Interviewer: How does a nanobody grip a helical surface where charged side chains lie right beside greasy ones? Covering the hydrophobic groups risks stripping water from the charges. That is the problem at this site on a DUF86 domain-containing protein.

The target is: MKPDVVFLKHILDEIDFLLMATSGKTATDILEDGILQRACARSIEIIGEATKNVSFPLRKLNPQIQWKQFAAMRDKLIHQYFGVNWLIVWDVIENHLPGLRIEIGTLVTTLETTVSHHPIIKENSTP

The starting binder is: QVQLQESGGGLVQAGGSLRLSCAASGNTSIIGSIGWYRQAPGKEREFVAAIYLTGRTDYADSVKGRFTISRDNAKNTVYLQMNSLKPEDTAVYYCASGNLEYWGQGTQVTVSS

This is the structural model for those sequences.
Amino acid sequence: MKPDVVFLKHILDEIDFLLMATSGKTATDILEDGILQRACARSIEIIGEATKNVSFPLRKLNPQIQWKQFAAMRDKLIHQYFGVNWLIVWDVIENHLPGLRIEIGTLVTTLETTVSHHPIIKENSTP
Amino acid sequence: QVQLQESGGGLVQAGGSLRLSCAASGNTSIIGSIGWYRQAPGKEREFVAAIYLTGRTDYADSVKGRFTISRDNAKNTVYLQMNSLKPEDTAVYYCASGNLEYWGQGTQVTVSS
């Protein structure tokens, strides 16, 4: 069983890749660049899968993060019958991933600085 | 708030080597991955290399096999080892946070033929 921080770091890596790969580009660039399209779709899939693997207790403790939205992102953006809506993909990268990156980055730091993965249990209440 | 500081630039003959450093300070929770970029006079800034939190690395095709990016977490410093330098590597080199929000001031690398 992998700790939550492993999945959170994968999410951060993919967000950073997407932000770097699209830096200096426009929405038209993603529409016209099949290599960029495939890279973006792959990173979105990885973000969605990693989000699904973050434990329910951690997700419940962090309701400010739109866990369901990002876990379902692949399914909503990549349709078997209609293909990929690249303009919506672009909007997610430009306007939504920067906020998610901040929230996930803060959470990684919290987890790595000895914050408990469960509620603090009062000493007198434990047999 | 994050501060990034490049160092290690200079003048070197073609075929030579330099090691650039990018030292990070401040709120490390928002630094994430670190990338190196370069800008030659009259050209757009271009990607050179990146190192991610998981240890994965990416390189521009033009530098693969010659440049190596690495990280020393104890020093909060990322290095770019540049070997077999060519005149076309001449540029100002910048390091940037993974979200591209924070940039260093740049360090000049000049490769003479």

Designer: Nothing here is measured; both structures and outcomes come from computational prediction. Residues are numbered sequentially along each chain, without an antibody scheme. Each round edits the incumbent, the best binder so far.

Interviewer: Binder Asn99, in CDR3, rests against target Arg101. Would asparagine 99 to threonine make binding weaker or stronger?

Designer: Weaker, most likely, so Asn99 stays. The variant has no reliable predicted placement, leaving no contacts to explain the loss.

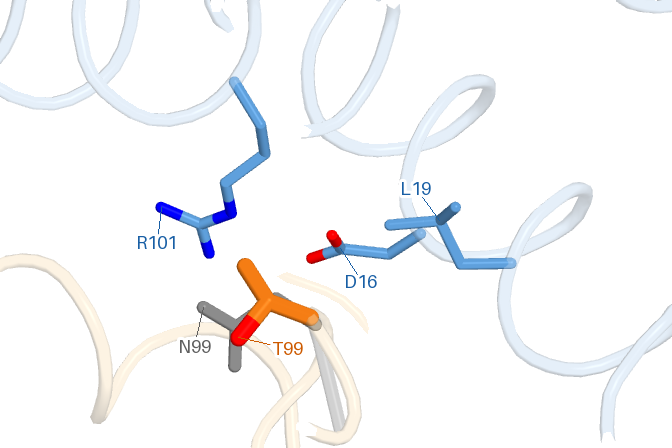
Asparagine 99 to threonine, with the old side chain gray, the new one orange, and target Asp16, Leu19 and Arg101 blue. Only one of the repeated predictions is pictured each time, with dashes for its possible hydrogen bonds; some don't hold up in repeat predictions, and the text doesn't count them.

Interviewer: Binder Asp58, in CDR2, grazes target Phe17. With aspartate 58 to asparagine, would the complex be more or less stable?

Designer: Far more stable, by prediction, and this becomes the incumbent. Asn58 also just grazes that ring, so contacts don't explain the gain. Removing a negative charge may ease repulsion from the target's acidic helix.

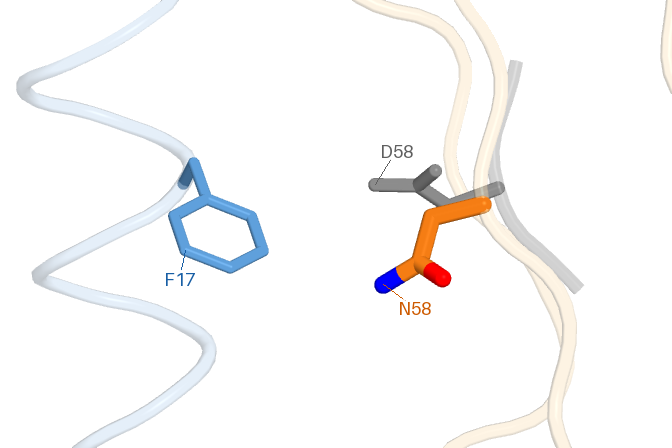
Aspartate 58 to asparagine, beside target Phe17.

Interviewer: Binder Gly98 lightly brushes target Asp16, Leu19, Met20 and Arg101. Is binding preserved with glycine 98 to alanine?

Designer: No, predicted binding falls sharply, and the edit is dropped. Ala98 presses on target Asp16 and Met20, and binder Leu100 reaches target Ser23. But binder Ser29 leaves target Thr109, while binder Ile31 and Asn99 lose their hold on target Arg101. The added methyl may displace the surrounding loops.

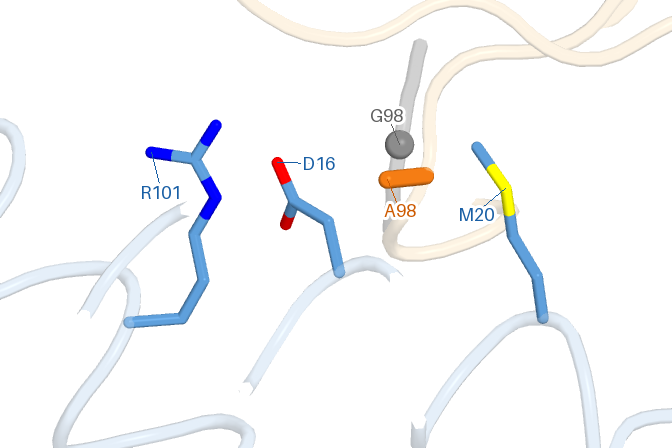
Glycine 98 to alanine, with target Asp16, Met20 and Arg101.

Interviewer: This round combines isoleucine 30 to glycine, glycine 98 to alanine, asparagine 99 to threonine and leucine 100 to glutamine. Binder Ile30 skims target Arg101, binder Leu100 lies against target Met20, and the other two sit as before. Does the set weaken the interaction?

Designer: No, the modelled interaction tightens, and all four carry forward. Gly30 still skims target Arg101, Thr99 leans on it, and Ala98 meets target Asp16 and Met20. Gln100 hydrogen-bonds to target Ser23, though binder Ser29 leaves target Thr109. Two of these edits hurt alone, so their effect seems to depend on their neighbours. No single edit can take the credit.

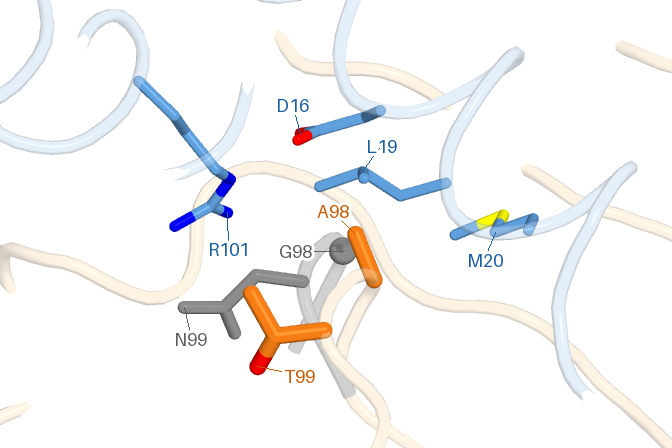
Glycine 98 to alanine and asparagine 99 to threonine, with target Asp16, Leu19, Met20 and Arg101.

Interviewer: Take isoleucine 34 to methionine, alanine 98 to glycine, threonine 99 to arginine and glutamine 100 to methionine. Binder Ile34 scarcely reaches target Met20; the others make the contacts you just described. Before I order this, does it hurt binding?

Designer: Yes, binding is expected to suffer badly, so the incumbent stands. No dependable pose emerges. An arginine beside target Arg101 could be repelled, but that edit isn't isolated.

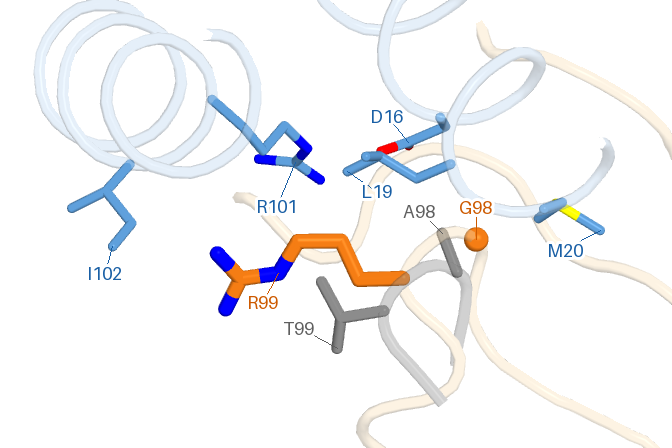
Alanine 98 to glycine and threonine 99 to arginine, with target Asp16, Met20 and Arg101.

Interviewer: Binder Tyr52, in CDR2, lies across target Asp13, Asp16, Phe17 and Met20. Would tyrosine 52 to glycine give weaker or stronger binding?

Designer: Weaker, the prediction says, so Tyr52 stays. Glycine hardly reaches target Asp13, and binder Leu53 loses target Leu12. New backbone hydrogen bonds join binder Gly30 to target Arg101 and Thr109, and binder Ser33 to target Asp16, but apparently cannot replace the ring's broad coverage.

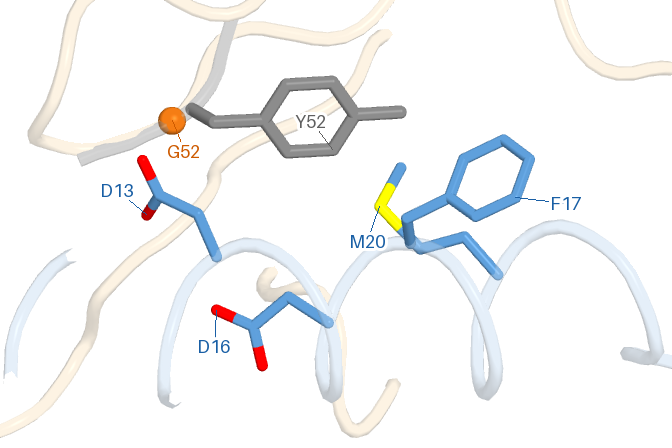
Tyrosine 52 to glycine, with target Asp13, Asp16, Phe17 and Met20.

Interviewer: Binder Ala50 sits against target Met20. Would alanine 50 to valine make the complex more or less stable?

Designer: Much less stable, as computed, so alanine remains. Valine still meets that methionine, and binder Gly30, Ser33 and Thr54 gain contacts, but binder Gln100 loses its hydrogen bond to target Ser23. The branched side chain may be too bulky, nudging CDR3 away.

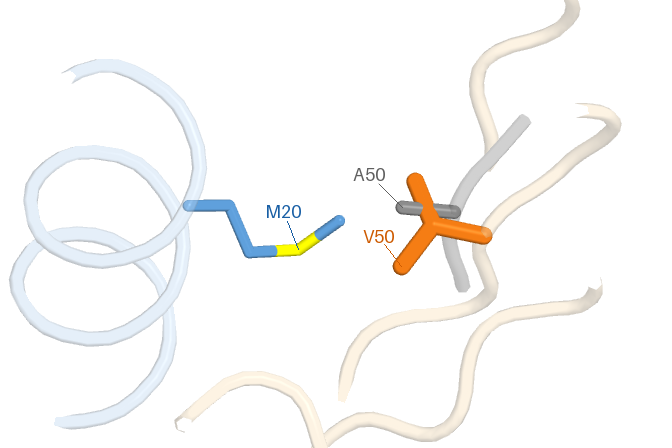
Alanine 50 to valine, beside target Met20.

Interviewer: Binder Thr54 touches target Lys9 and hydrogen-bonds to target Asp13, while binder Arg56 forms a salt bridge with target Glu14. Is binding preserved with threonine 54 to alanine and arginine 56 to histidine, plus alanine 98 to valine and glutamine 100 to leucine at those CDR3 contacts?

Designer: No, it's predicted to be greatly reduced, and the set is discarded. There is no trustworthy pose. Removing several polar partners is a plausible cause, as is crowding at binder position 98.

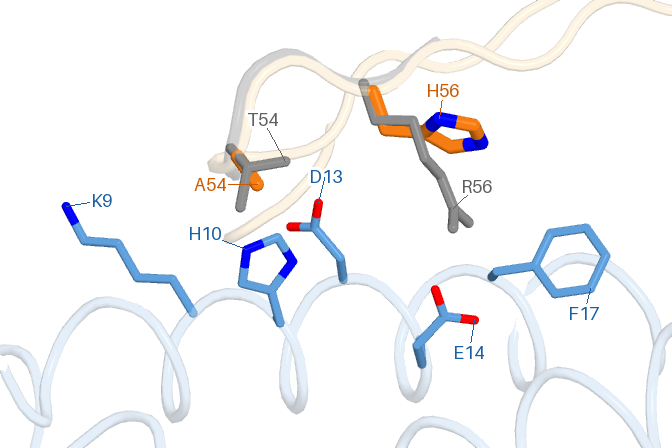
Threonine 54 to alanine and arginine 56 to histidine, laid onto the earlier design's pose, with target Lys9, Asp13 and Glu14.

Interviewer: Binder Gly32, in CDR1, has no consistent contact with the target. Does glycine 32 to tyrosine weaken the interaction?

Designer: No, the predicted interaction tightens, giving a new incumbent. The ring settles against target Leu12 and Arg101. The pose shifts, and the backbone hydrogen bond to that arginine passes from binder Ile31 to Gly30. An aromatic ring probably suits this spot because it can cover both a leucine and an arginine's long, flat-ended side chain.

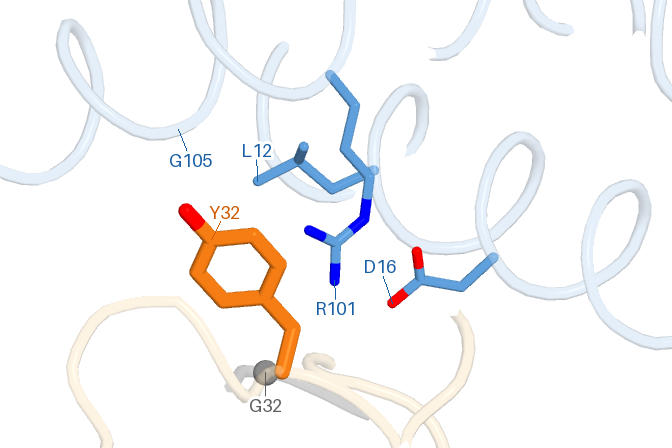
Glycine 32 to tyrosine, with target Leu12, Asp16, Arg101 and Gly105.

Interviewer: Binder Thr54 nestles against target Lys9 and Asp13, bonding to the aspartate through both backbone and hydroxyl. Before threonine 54 to alanine goes on the order sheet by itself, does it hurt?

Designer: Yes, modelled binding suffers, so Thr54 is kept. The pose moves, and alanine retains only the backbone bond. That suggests threonine's hydroxyl and packing contribute.

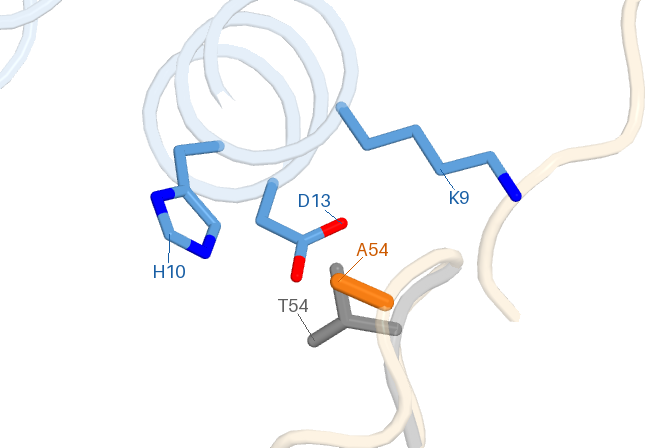
Threonine 54 to alanine, with target Lys9, His10 and Asp13.

Interviewer: Consider glycine 30 to aspartate, tyrosine 32 to valine, threonine 54 to leucine and asparagine 58 to tyrosine. On the target, the first two currently engage Arg101, the third holds Asp13, and the fourth grazes Phe17. Weaker or stronger?

Designer: Far weaker, by prediction, and none is kept. Without a credible pose the cause is uncertain, though the set removes both the ring at binder position 32 and the hydroxyl at 54.

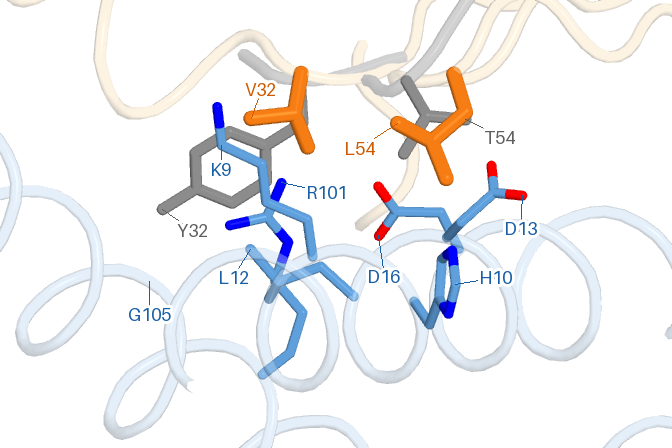
Threonine 54 to leucine and tyrosine 32 to valine, with target Lys9, Leu12, Asp13 and Arg101.

Interviewer: What about tyrosine 32 to glycine, isoleucine 34 to methionine, alanine 98 to glycine and threonine 99 to arginine? Between them, the old residues touch target Leu12, Asp16, Met20 and Arg101. Is the complex more or less stable?

Designer: Much less stable, as modelled, so the incumbent holds. The binder finds no convincing placement. Three edits recur from an earlier losing set, which casts suspicion on them without singling one out.

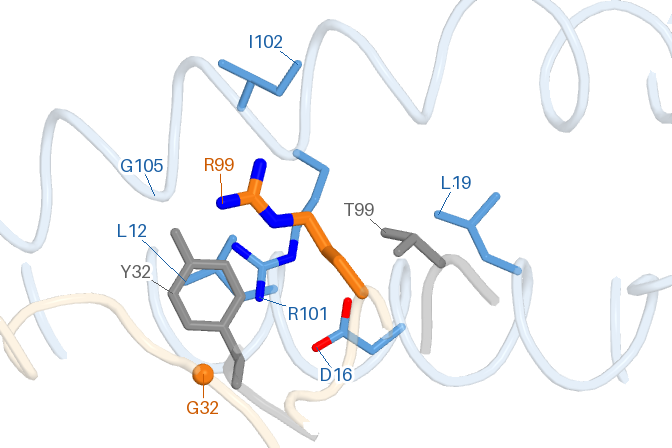
Tyrosine 32 to glycine and threonine 99 to arginine, with target Leu12, Asp16, Leu19 and Arg101.

Interviewer: Binder Leu53 rests on target Lys9 and Leu12, with a backbone hydrogen bond to target Asp13. Is binding preserved with leucine 53 to isoleucine?

Designer: No, computed binding is reduced, and leucine stays. Isoleucine keeps those contacts, but the pose shifts: binder Tyr32 leaves target Leu12 and Arg101, and binder Gly30 loses its backbone bond. Branching nearer the backbone may reseat the binder at CDR1's expense.

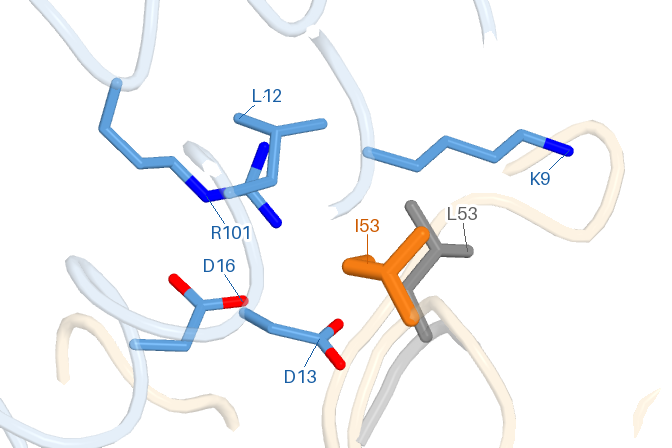
Leucine 53 to isoleucine, with target Lys9, Leu12, Asp13 and Arg101.

Interviewer: Back to binder Thr54, with its hydroxyl on target Asp13. Does threonine 54 to arginine weaken the interaction?

Designer: Yes, severely in the prediction, so it's rejected. Arginine adds packing and a hydrogen bond with target His10, but the side-chain bond to target Asp13 goes, and binder Tyr52 loses its packing on that aspartate. As with alanine, the missing hydroxyl may matter, and a positive charge near target Lys9 could add to the cost.

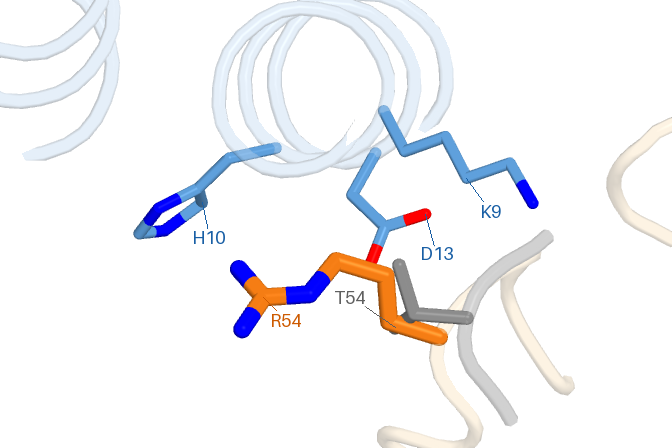
Threonine 54 to arginine, with target Lys9, His10 and Asp13.

Interviewer: Binder Tyr32 covers target Leu12 and Arg101. Before I order tyrosine 32 to serine, does it hurt binding?

Designer: Yes, binding is expected to suffer, so tyrosine remains. Serine hydrogen-bonds to target Arg101, but the pose shifts and binder Gly30 loses its bond there. A hydroxyl alone seems a poor substitute for the ring.

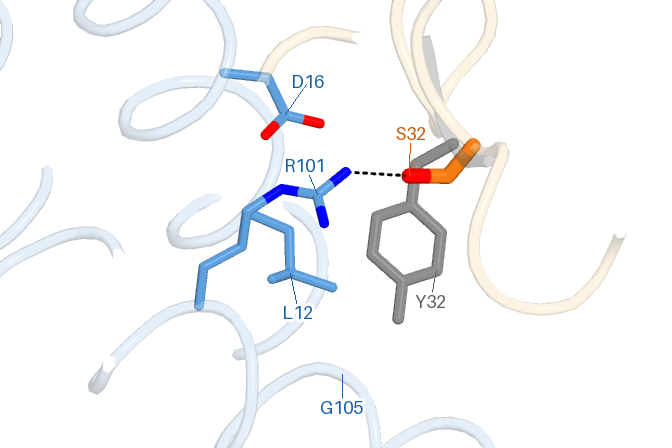
Tyrosine 32 to serine, with target Leu12, Asp16, Arg101 and Gly105.

Interviewer: Binder Leu53 still contacts target Lys9, Leu12 and Asp13. Would leucine 53 to threonine make binding weaker or stronger?

Designer: Weaker is the prediction, and the incumbent stays. Threonine keeps those contacts, and binder Tyr32 gains a hydrogen bond to the backbone of target Gly105, but binder Gly30 loses its bond to target Arg101. Threonine and isoleucine both branch at the beta carbon and both cost that bond, so shape may be the issue.

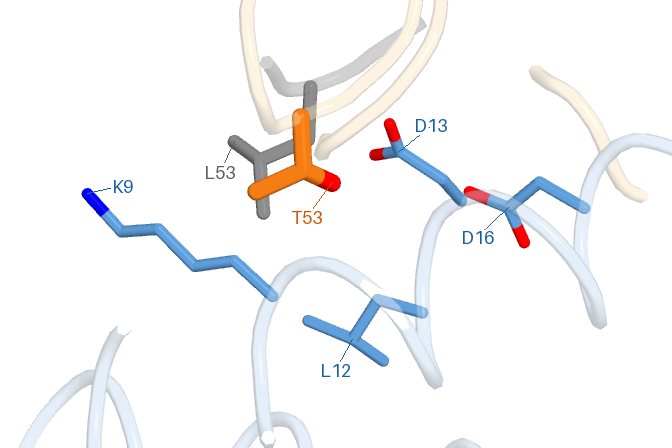
Leucine 53 to threonine, with target Lys9, Leu12, Asp13 and Asp16.

Interviewer: Which design comes out best overall?

Designer: The one carrying isoleucine 30 to glycine, glycine 32 to tyrosine, aspartate 58 to asparagine, glycine 98 to alanine, asparagine 99 to threonine and leucine 100 to glutamine. It is predicted to bind far better than the start, with a confidently modelled interface.

Its sequence is: QVQLQESGGGLVQAGGSLRLSCAASGNTSGIYSIGWYRQAPGKEREFVAAIYLTGRTNYADSVKGRFTISRDNAKNTVYLQMNSLKPEDTAVYYCASATQEYWGQGTQVTVSS

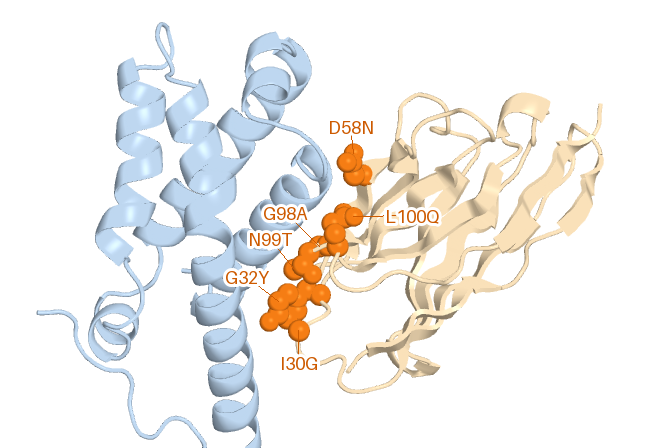
The whole final complex, with the target pale blue, the binder pale orange, and side chains that differ from the start as orange spheres.

Interviewer: So what does this target want from a binder?

Designer: The predictions favor a closely fitted CDR2. Binder Tyr52 spreads across the helix, little Ala50 accommodates target Met20, Leu53 covers target Lys9 and Leu12, and Thr54 offers target Asp13 a hydroxyl. Binder Arg56 pairs with target Glu14, though its contribution is never isolated, and position 58 does better with a neutral amide than an acid.

In CDR1, they favor an aromatic ring at 32 against target Leu12 and Arg101, with the binder's backbone bonding to that arginine. In CDR3, binder Ala98, Thr99 and Gln100 are favored as a group alongside Gly30, reaching target Asp16, Met20, Arg101 and Ser23.

On the binder, they argue against removing either interface tyrosine, adding bulk at 50, beta-branching at 53, or giving up the threonine at 54. They also caution against judging an edit by its new contacts alone, since a local gain often comes with a loss in another loop.